# Point mutations in a minibinder against FliT

The target is the flagellar protein FliT from Rhodanobacteraceae.

Target sequence: MSYATDDAEMSSAREILYLCRGKLLGEVRQEKSCSQPDAGRLADLGGMLDQLRDDIRAVHAGDRAVITRARVLYGRLVRAWYAPAPH

Starting binder sequence: SEAVREHIKKYKLLAELFVFLIRMLERPAAESRGNSAKHKFVKQAIKEVKQDQAQAKKDYKARLAELRAAD

Here is the predicted structure of the unmutated complex.
């Protein structure tokens, strides 16, 4: 059913983007806690958070291209951060 | 022309996203050098994102050519 499928895809994309946001915010907090914070890294994290905010807004608006991009591209990022390493 | 301009704009944003994703993965790759399994996993993720980046550029060029031929 197209409505149910579309809702599931949007929900999946949103969850992935929220996981990315949570991870990036955590990395900002960790970097600011360092004795010598890396300004370049903080700028990179901030730029990604800005892009992520725009993509979350687009997902809520039902932008199918952004929904697909979140599930594929941001999904690879989340997998790299949280998936256990194989032996 | 309007379709061409929109297609270029959409790809420019996507291209920026690929750059950000790769940069965000390169730091964890550097930070995991003491953990071989984690390092390999993160390097593989970078490889896969770069493969997606290359495919997206190919698709962009193909669609751009189609749109320009339709003008």
């Amino acid at each position: 059913m197209s409505y149910a499928t579309d809702d599931a895809e949007m929900s999946s994309a949103r969850e992935i983007l929220y996981l990315c946001r949570g991870k990036l915010l955590g990395e900002v907090r960790q970097e600011k806690s360092c004795s010598q914070p890396d300004a370049g890294r903080l700028a990179d994290l901030g730029g990604m958070l800005d892009q992520l905010r725009d993509d979350i807004r687009a997902v809520h608006a039902g932008d199918r291209a952004v929904i697909t991009r979140a599930r594929v591209l941001y999904g690879r990022l989340v997998r790299a951060w949280y998936a256990p390493a194989p032996h | 022309s309007e379709a061409v301009r929109e297609h270029i704009k959409k790809y420019k944003l996507l291209a920026e996203l690929f750059v950000f994703l790769i940069r965000m993965l390169e730091r964890p790759a550097a930070e995991s050098r003491g953990n071989s399994a984690k390092h390999k996993f993160v390097k593989q993720a970078i490889k896969e994102v770069k493969q997606d980046q290359a495919q997206a550029k190919k698709d962009y060029k193909a669609r751009l050519a189609e749109l320009r031929a339709a003008d």

All structures and binding outcomes described here are predictions, with no experimental measurements behind them.

Trial 1. V49T, in helix 2 of the binder, is disfavored by the calculation relative to the starting design. Val49 rests against target Arg76, and threonine exchanges one of its methyl groups for a hydroxyl. The variant cannot be placed reliably on the target, so there are no new contacts to explain the result. The starting sequence remains the working design.

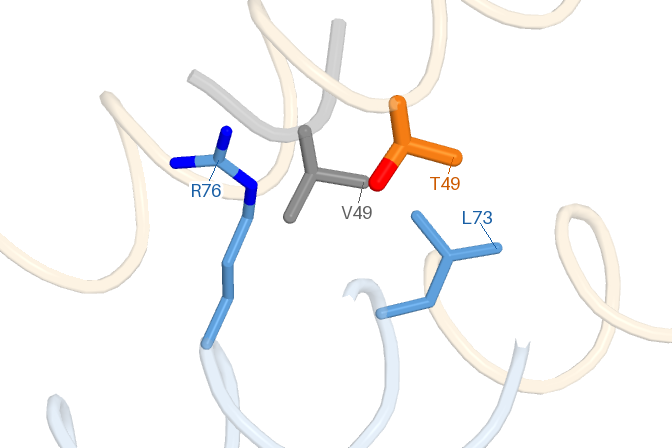
V49T overlaid on the earlier design's pose, with the old side chain in gray, the new one in orange, and target Leu73 and Arg76 in blue. Here and below, any dashes link polar atoms that lie close in one sampled model; the text goes by what most predictions agree on, which may be fewer bonds.

Trial 2. The helix 2 mutation E48W underperforms in silico. Binder Glu48 lies against target Arg76 and forms a salt bridge with it, whereas the tryptophan variant has no dependable binding geometry. Removing the negative charge, adding a bulky ring, or both may be responsible. Glu48 is retained.

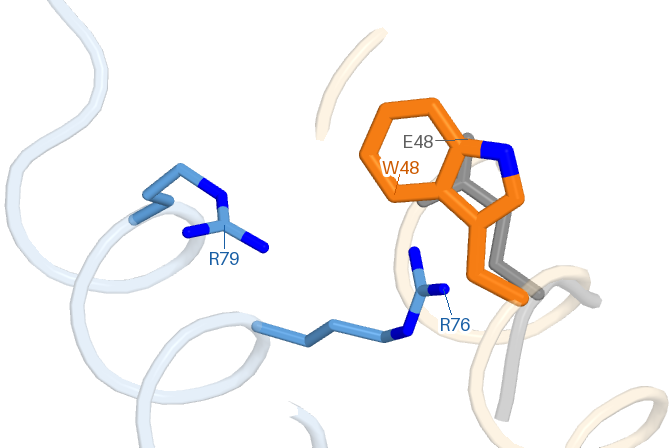
E48W on the binder, shown with target Arg76 and Arg79.

Trial 3. With L21F in helix 1, the binder comes out behind in the prediction. Leu21 sits in a hydrophobic patch formed by target Leu73, Tyr74 and Leu77. Phenylalanine is also nonpolar, but its larger, rigid ring may fit this patch poorly. That remains an inference, since the variant's placement on the target is uncertain. The mutation is discarded.

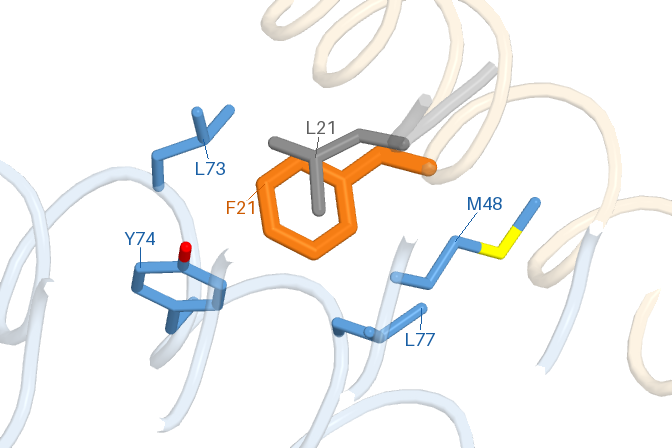
L21F among target Met48, Leu73, Tyr74 and Leu77.

Trial 4. L17I, in helix 1, is computed to be about neutral. Binder Leu17 touches target Arg69 and Tyr74, while isoleucine keeps only the Arg69 contact. The two side chains have the same size and differ in branching, and the lost contact with Tyr74 appears to cost little here. The working design keeps leucine.

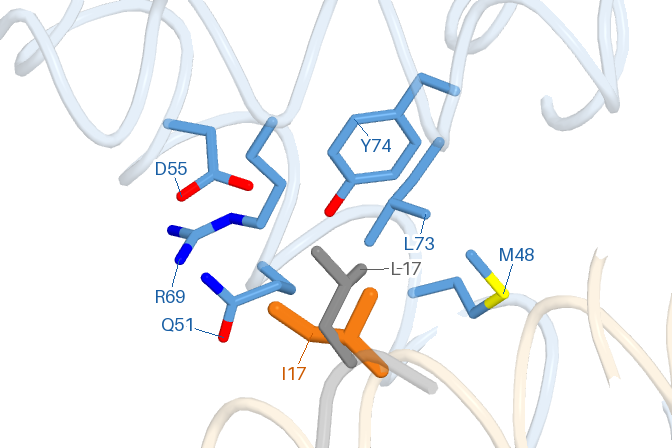
L17I with surrounding target residues, including Arg69 and Tyr74.

Trial 5. F20L, in helix 1, is strongly favored by the calculation. Binder Phe20 contacts only target Met48, but leucine settles against Asp44, Gly47 and Met48. Glycine has no side chain, and the smaller leucine may fit closer to the target helix there than the ring does. Elsewhere, binder Leu13 gains a backbone hydrogen bond to target Gln51, while binder Leu17 and Phe41 lose touch with target Arg69 and Ala80, respectively. F20L enters the working design.

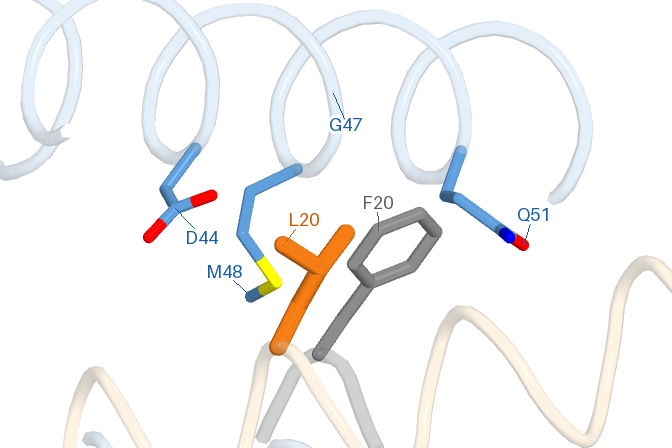
F20L beside target Asp44, Gly47, Met48 and Gln51.

Trial 6. The helix 1 mutation L13K comes out ahead in the prediction. Lysine preserves the backbone hydrogen bond that Leu13 makes to target Gln51, and its side chain also lies against target Asp54 and forms a salt bridge with it. A long, positively charged residue probably suits this acidic spot better than a hydrocarbon does. L13K is carried forward with F20L.

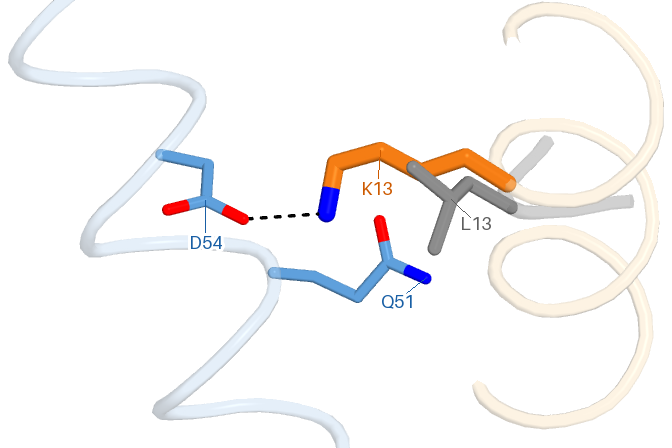
L13K next to target Gln51 and Asp54.

Trial 7. L17Y is computed to be highly unfavorable. In the working design, binder Leu17 contacts target Met48, Gln51 and Tyr74. Tyrosine keeps these partners, reaches Leu73 and hydrogen bonds to the backbone of Tyr74. However, binder Lys13 no longer rests against target Asp54, and binder Met24 parts from target Met48. The large ring may make its own contacts at the expense of the fit along the rest of helix 1. Leu17 stays.

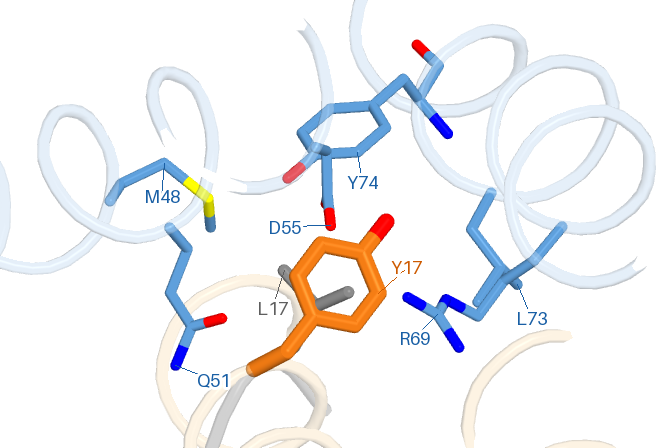
L17Y with nearby target residues, including Met48, Gln51, Leu73 and Tyr74.

Trial 8. K43I, in helix 2, leaves the prediction essentially unchanged. Neither lysine nor isoleucine at this binder position makes a persistent contact with the target, which probably explains why exchanging a charged side chain for a nonpolar one matters so little. The mutation is not adopted.

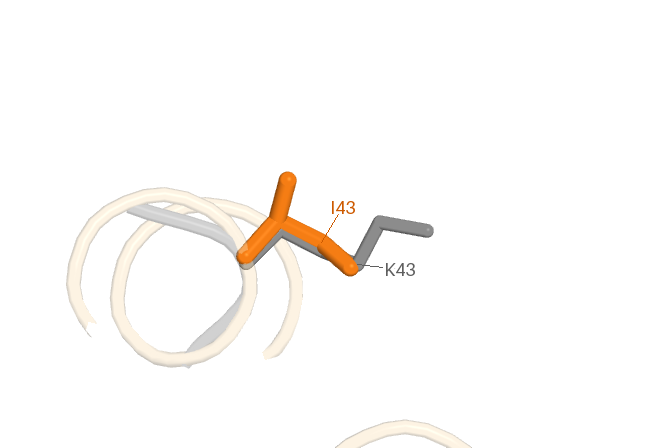
K43I on the binder, with no target residue near enough to be drawn.

Trial 9. M24Q, in helix 1, performs on a par with the working design in silico. Binder Met24 spans target Asp44, Leu45, Met48 and Leu77. Glutamine touches only Met48 and Leu77, and binder Leu17 also loses its contact with Met48. The similar length of glutamine may preserve enough of the fit, although the contacts alone do not explain why the thinner packing is tolerated. Methionine is kept.

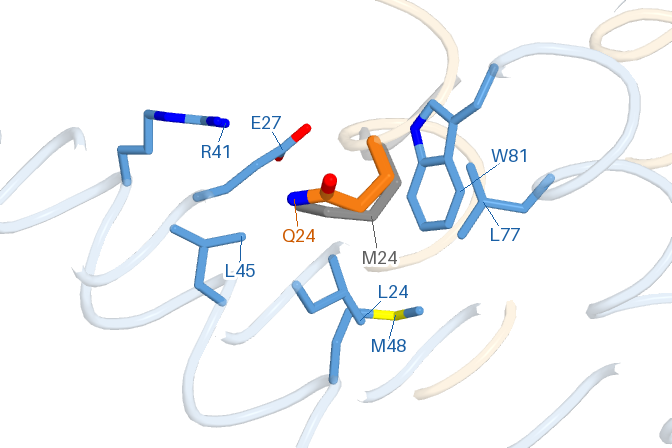
M24Q amid target residues that include Leu45, Met48 and Leu77.

Trial 10. The helix 1 mutation L25F comes out far behind in the prediction. Binder Leu25 leans on target Leu77, and phenylalanine extends to Ala80 as well. Several turns away, binder Lys13 loses both its backbone hydrogen bond to target Gln51 and its packing against target Asp54. As with L17Y, added bulk may shift the helix and loosen contacts elsewhere along it. The working design is unchanged.

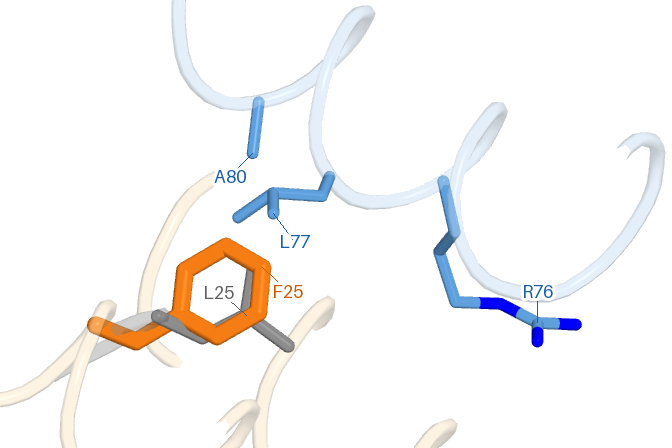
L25F alongside target Arg76, Leu77 and Ala80.

Trial 11. A3K, near the start of helix 1, is neither favored nor disfavored by the calculation. Binder Ala3 has no lasting contact with the target, and the longer lysine gains none. Unlike the lysine introduced at binder position 13, this one finds no acidic partner on FliT. Ala3 remains.

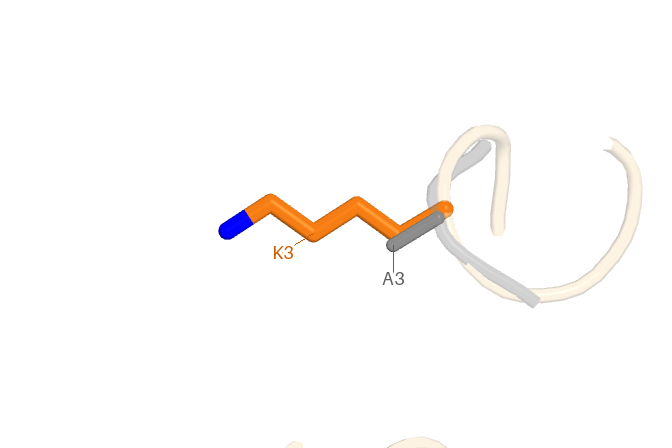
A3K on the binder, with no target residue within drawing range.

Trial 12. V49T, now made in the design carrying F20L and L13K, outperforms that design in silico. Here binder Val49 only grazes target Arg76, whereas threonine hydrogen bonds to it. Along helix 2, binder Ala45 gains contact with Arg76, binder Phe41 regains target Ala80, and the hydrogen bond from binder Lys38 moves from the backbone of Ala80 to that of target Trp81. Binder Leu17 loses contact with target Met48. The same mutation is disfavored in trial 1, so its value depends on the background, perhaps because the helix 1 mutations alter how helix 2 meets Arg76. V49T joins the working design.

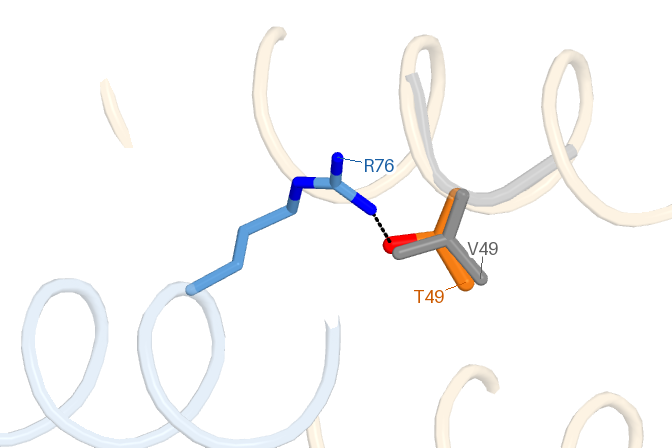
V49T on the binder, shown with target Arg76.

Trial 13. K13Q comes out about level in the prediction. Glutamine retains the backbone hydrogen bond to target Gln51 but gives up the packing and salt bridge that binder Lys13 makes with target Asp54. This qualifies the reading of trial 6: the salt bridge appears dispensable in this background, and the advantage over leucine may lie more generally in having a polar side chain here. Lys13 is retained.

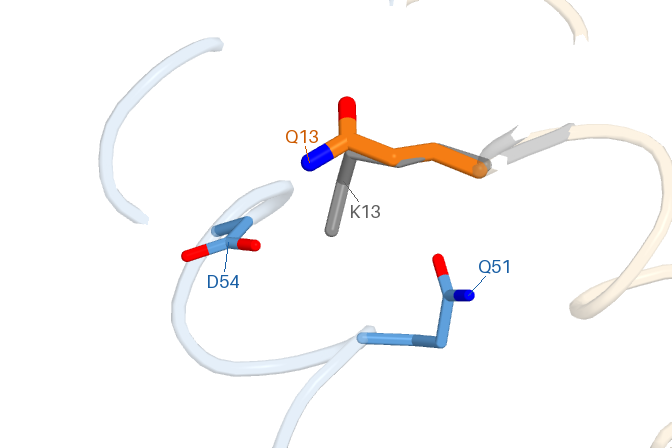
K13Q near target Gln51 and Asp54.

Trial 14. For L17Q, the calculation shows no appreciable change. Binder Leu17 rests on target Gln51 and Tyr74. Glutamine stays against Gln51 and hydrogen bonds to it, to Asp55 and to Tyr74, while binder Leu21 gains contact with Tyr74. The new bonds may only repay the cost of taking an amide out of water. Together with L17I and L17Y, this suggests that size matters more than polarity at this position. Leucine stays in place.

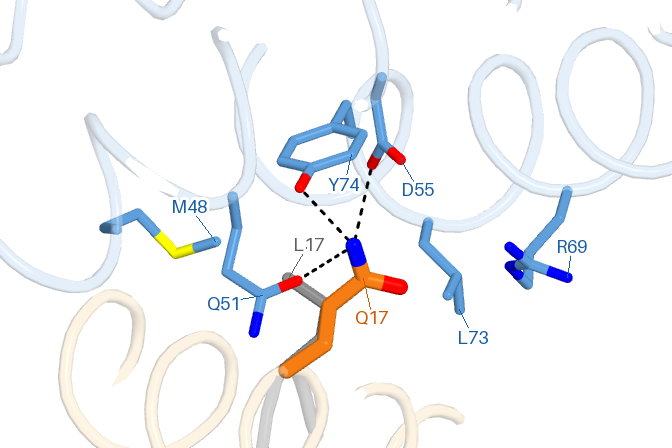
L17Q with neighboring target residues, including Gln51, Asp55 and Tyr74.

Trial 15. F18Y, in helix 1, is computed to make little difference. Both rings lie against target Leu73, and the added hydroxyl picks up no partner on the target. The shared aromatic surface probably supplies the contact in either case. The working design keeps Phe18.

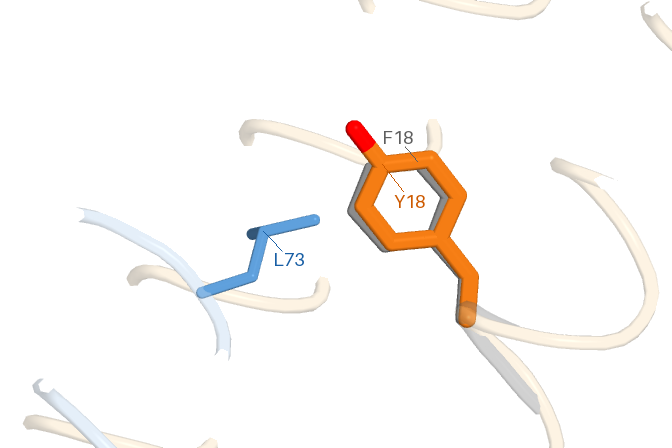
F18Y beside target Leu73.

Trial 16. R23E, in helix 1, underperforms by a wide margin in silico. Binder Arg23 forms a salt bridge with target Asp44, whereas glutamate holds no stable contact with the target. Reversing the charge removes that attraction and probably introduces repulsion from Asp44. Binder Lys13 also loses its packing against target Asp54, and binder Lys38 its hydrogen bond to the backbone of target Trp81. Arg23 is retained.

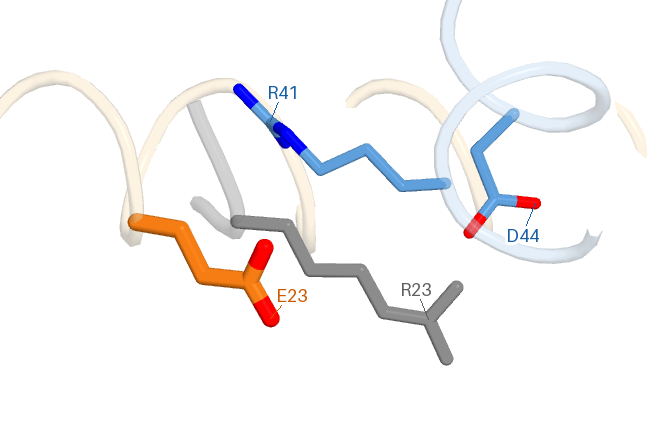
R23E with target Arg41 and Asp44.

The best design overall carries L13K, F20L and V49T, and it comes out far ahead of the starting design in the prediction, with a confidently modelled interface.

Final binder sequence: SEAVREHIKKYKKLAELFVLLIRMLERPAAESRGNSAKHKFVKQAIKETKQDQAQAKKDYKARLAELRAAD

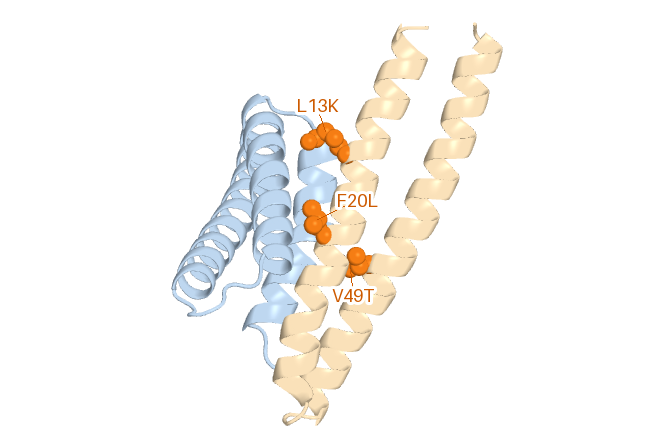
The final complex, with the target in pale blue, the binder in pale orange, and the side chains that differ from the start as orange spheres.

Against this target, the predictions favor a binder whose helix 1 lays moderately sized hydrophobic side chains on the surface around target Met48, Leu73 and Leu77. Leucine is preferred to phenylalanine at binder positions 20, 21 and 25, by a large margin at 20 and 25. Binder position 17 accepts leucine, isoleucine or glutamine, but tyrosine is strongly disfavored. Position 18 takes phenylalanine or tyrosine, and position 24 methionine or glutamine.

Around this core, the predictions favor polar groups matched to the target: arginine at binder position 23 opposite target Asp44, and lysine or glutamine at position 13 near target Gln51 and Asp54. On helix 2, binder Glu48, Thr49 and Asp52 converge on target Arg76, although Asp52 is untested and threonine is favored only in the background carrying F20L and L13K. The mutations tried at binder positions 3 and 43, which lack target contacts, offer no computed gain. The changes to avoid, according to the calculation, are charge reversal at position 23, tryptophan in place of Glu48, and aromatic bulk at positions 17, 20, 21 and 25, even where a ring adds contacts of its own.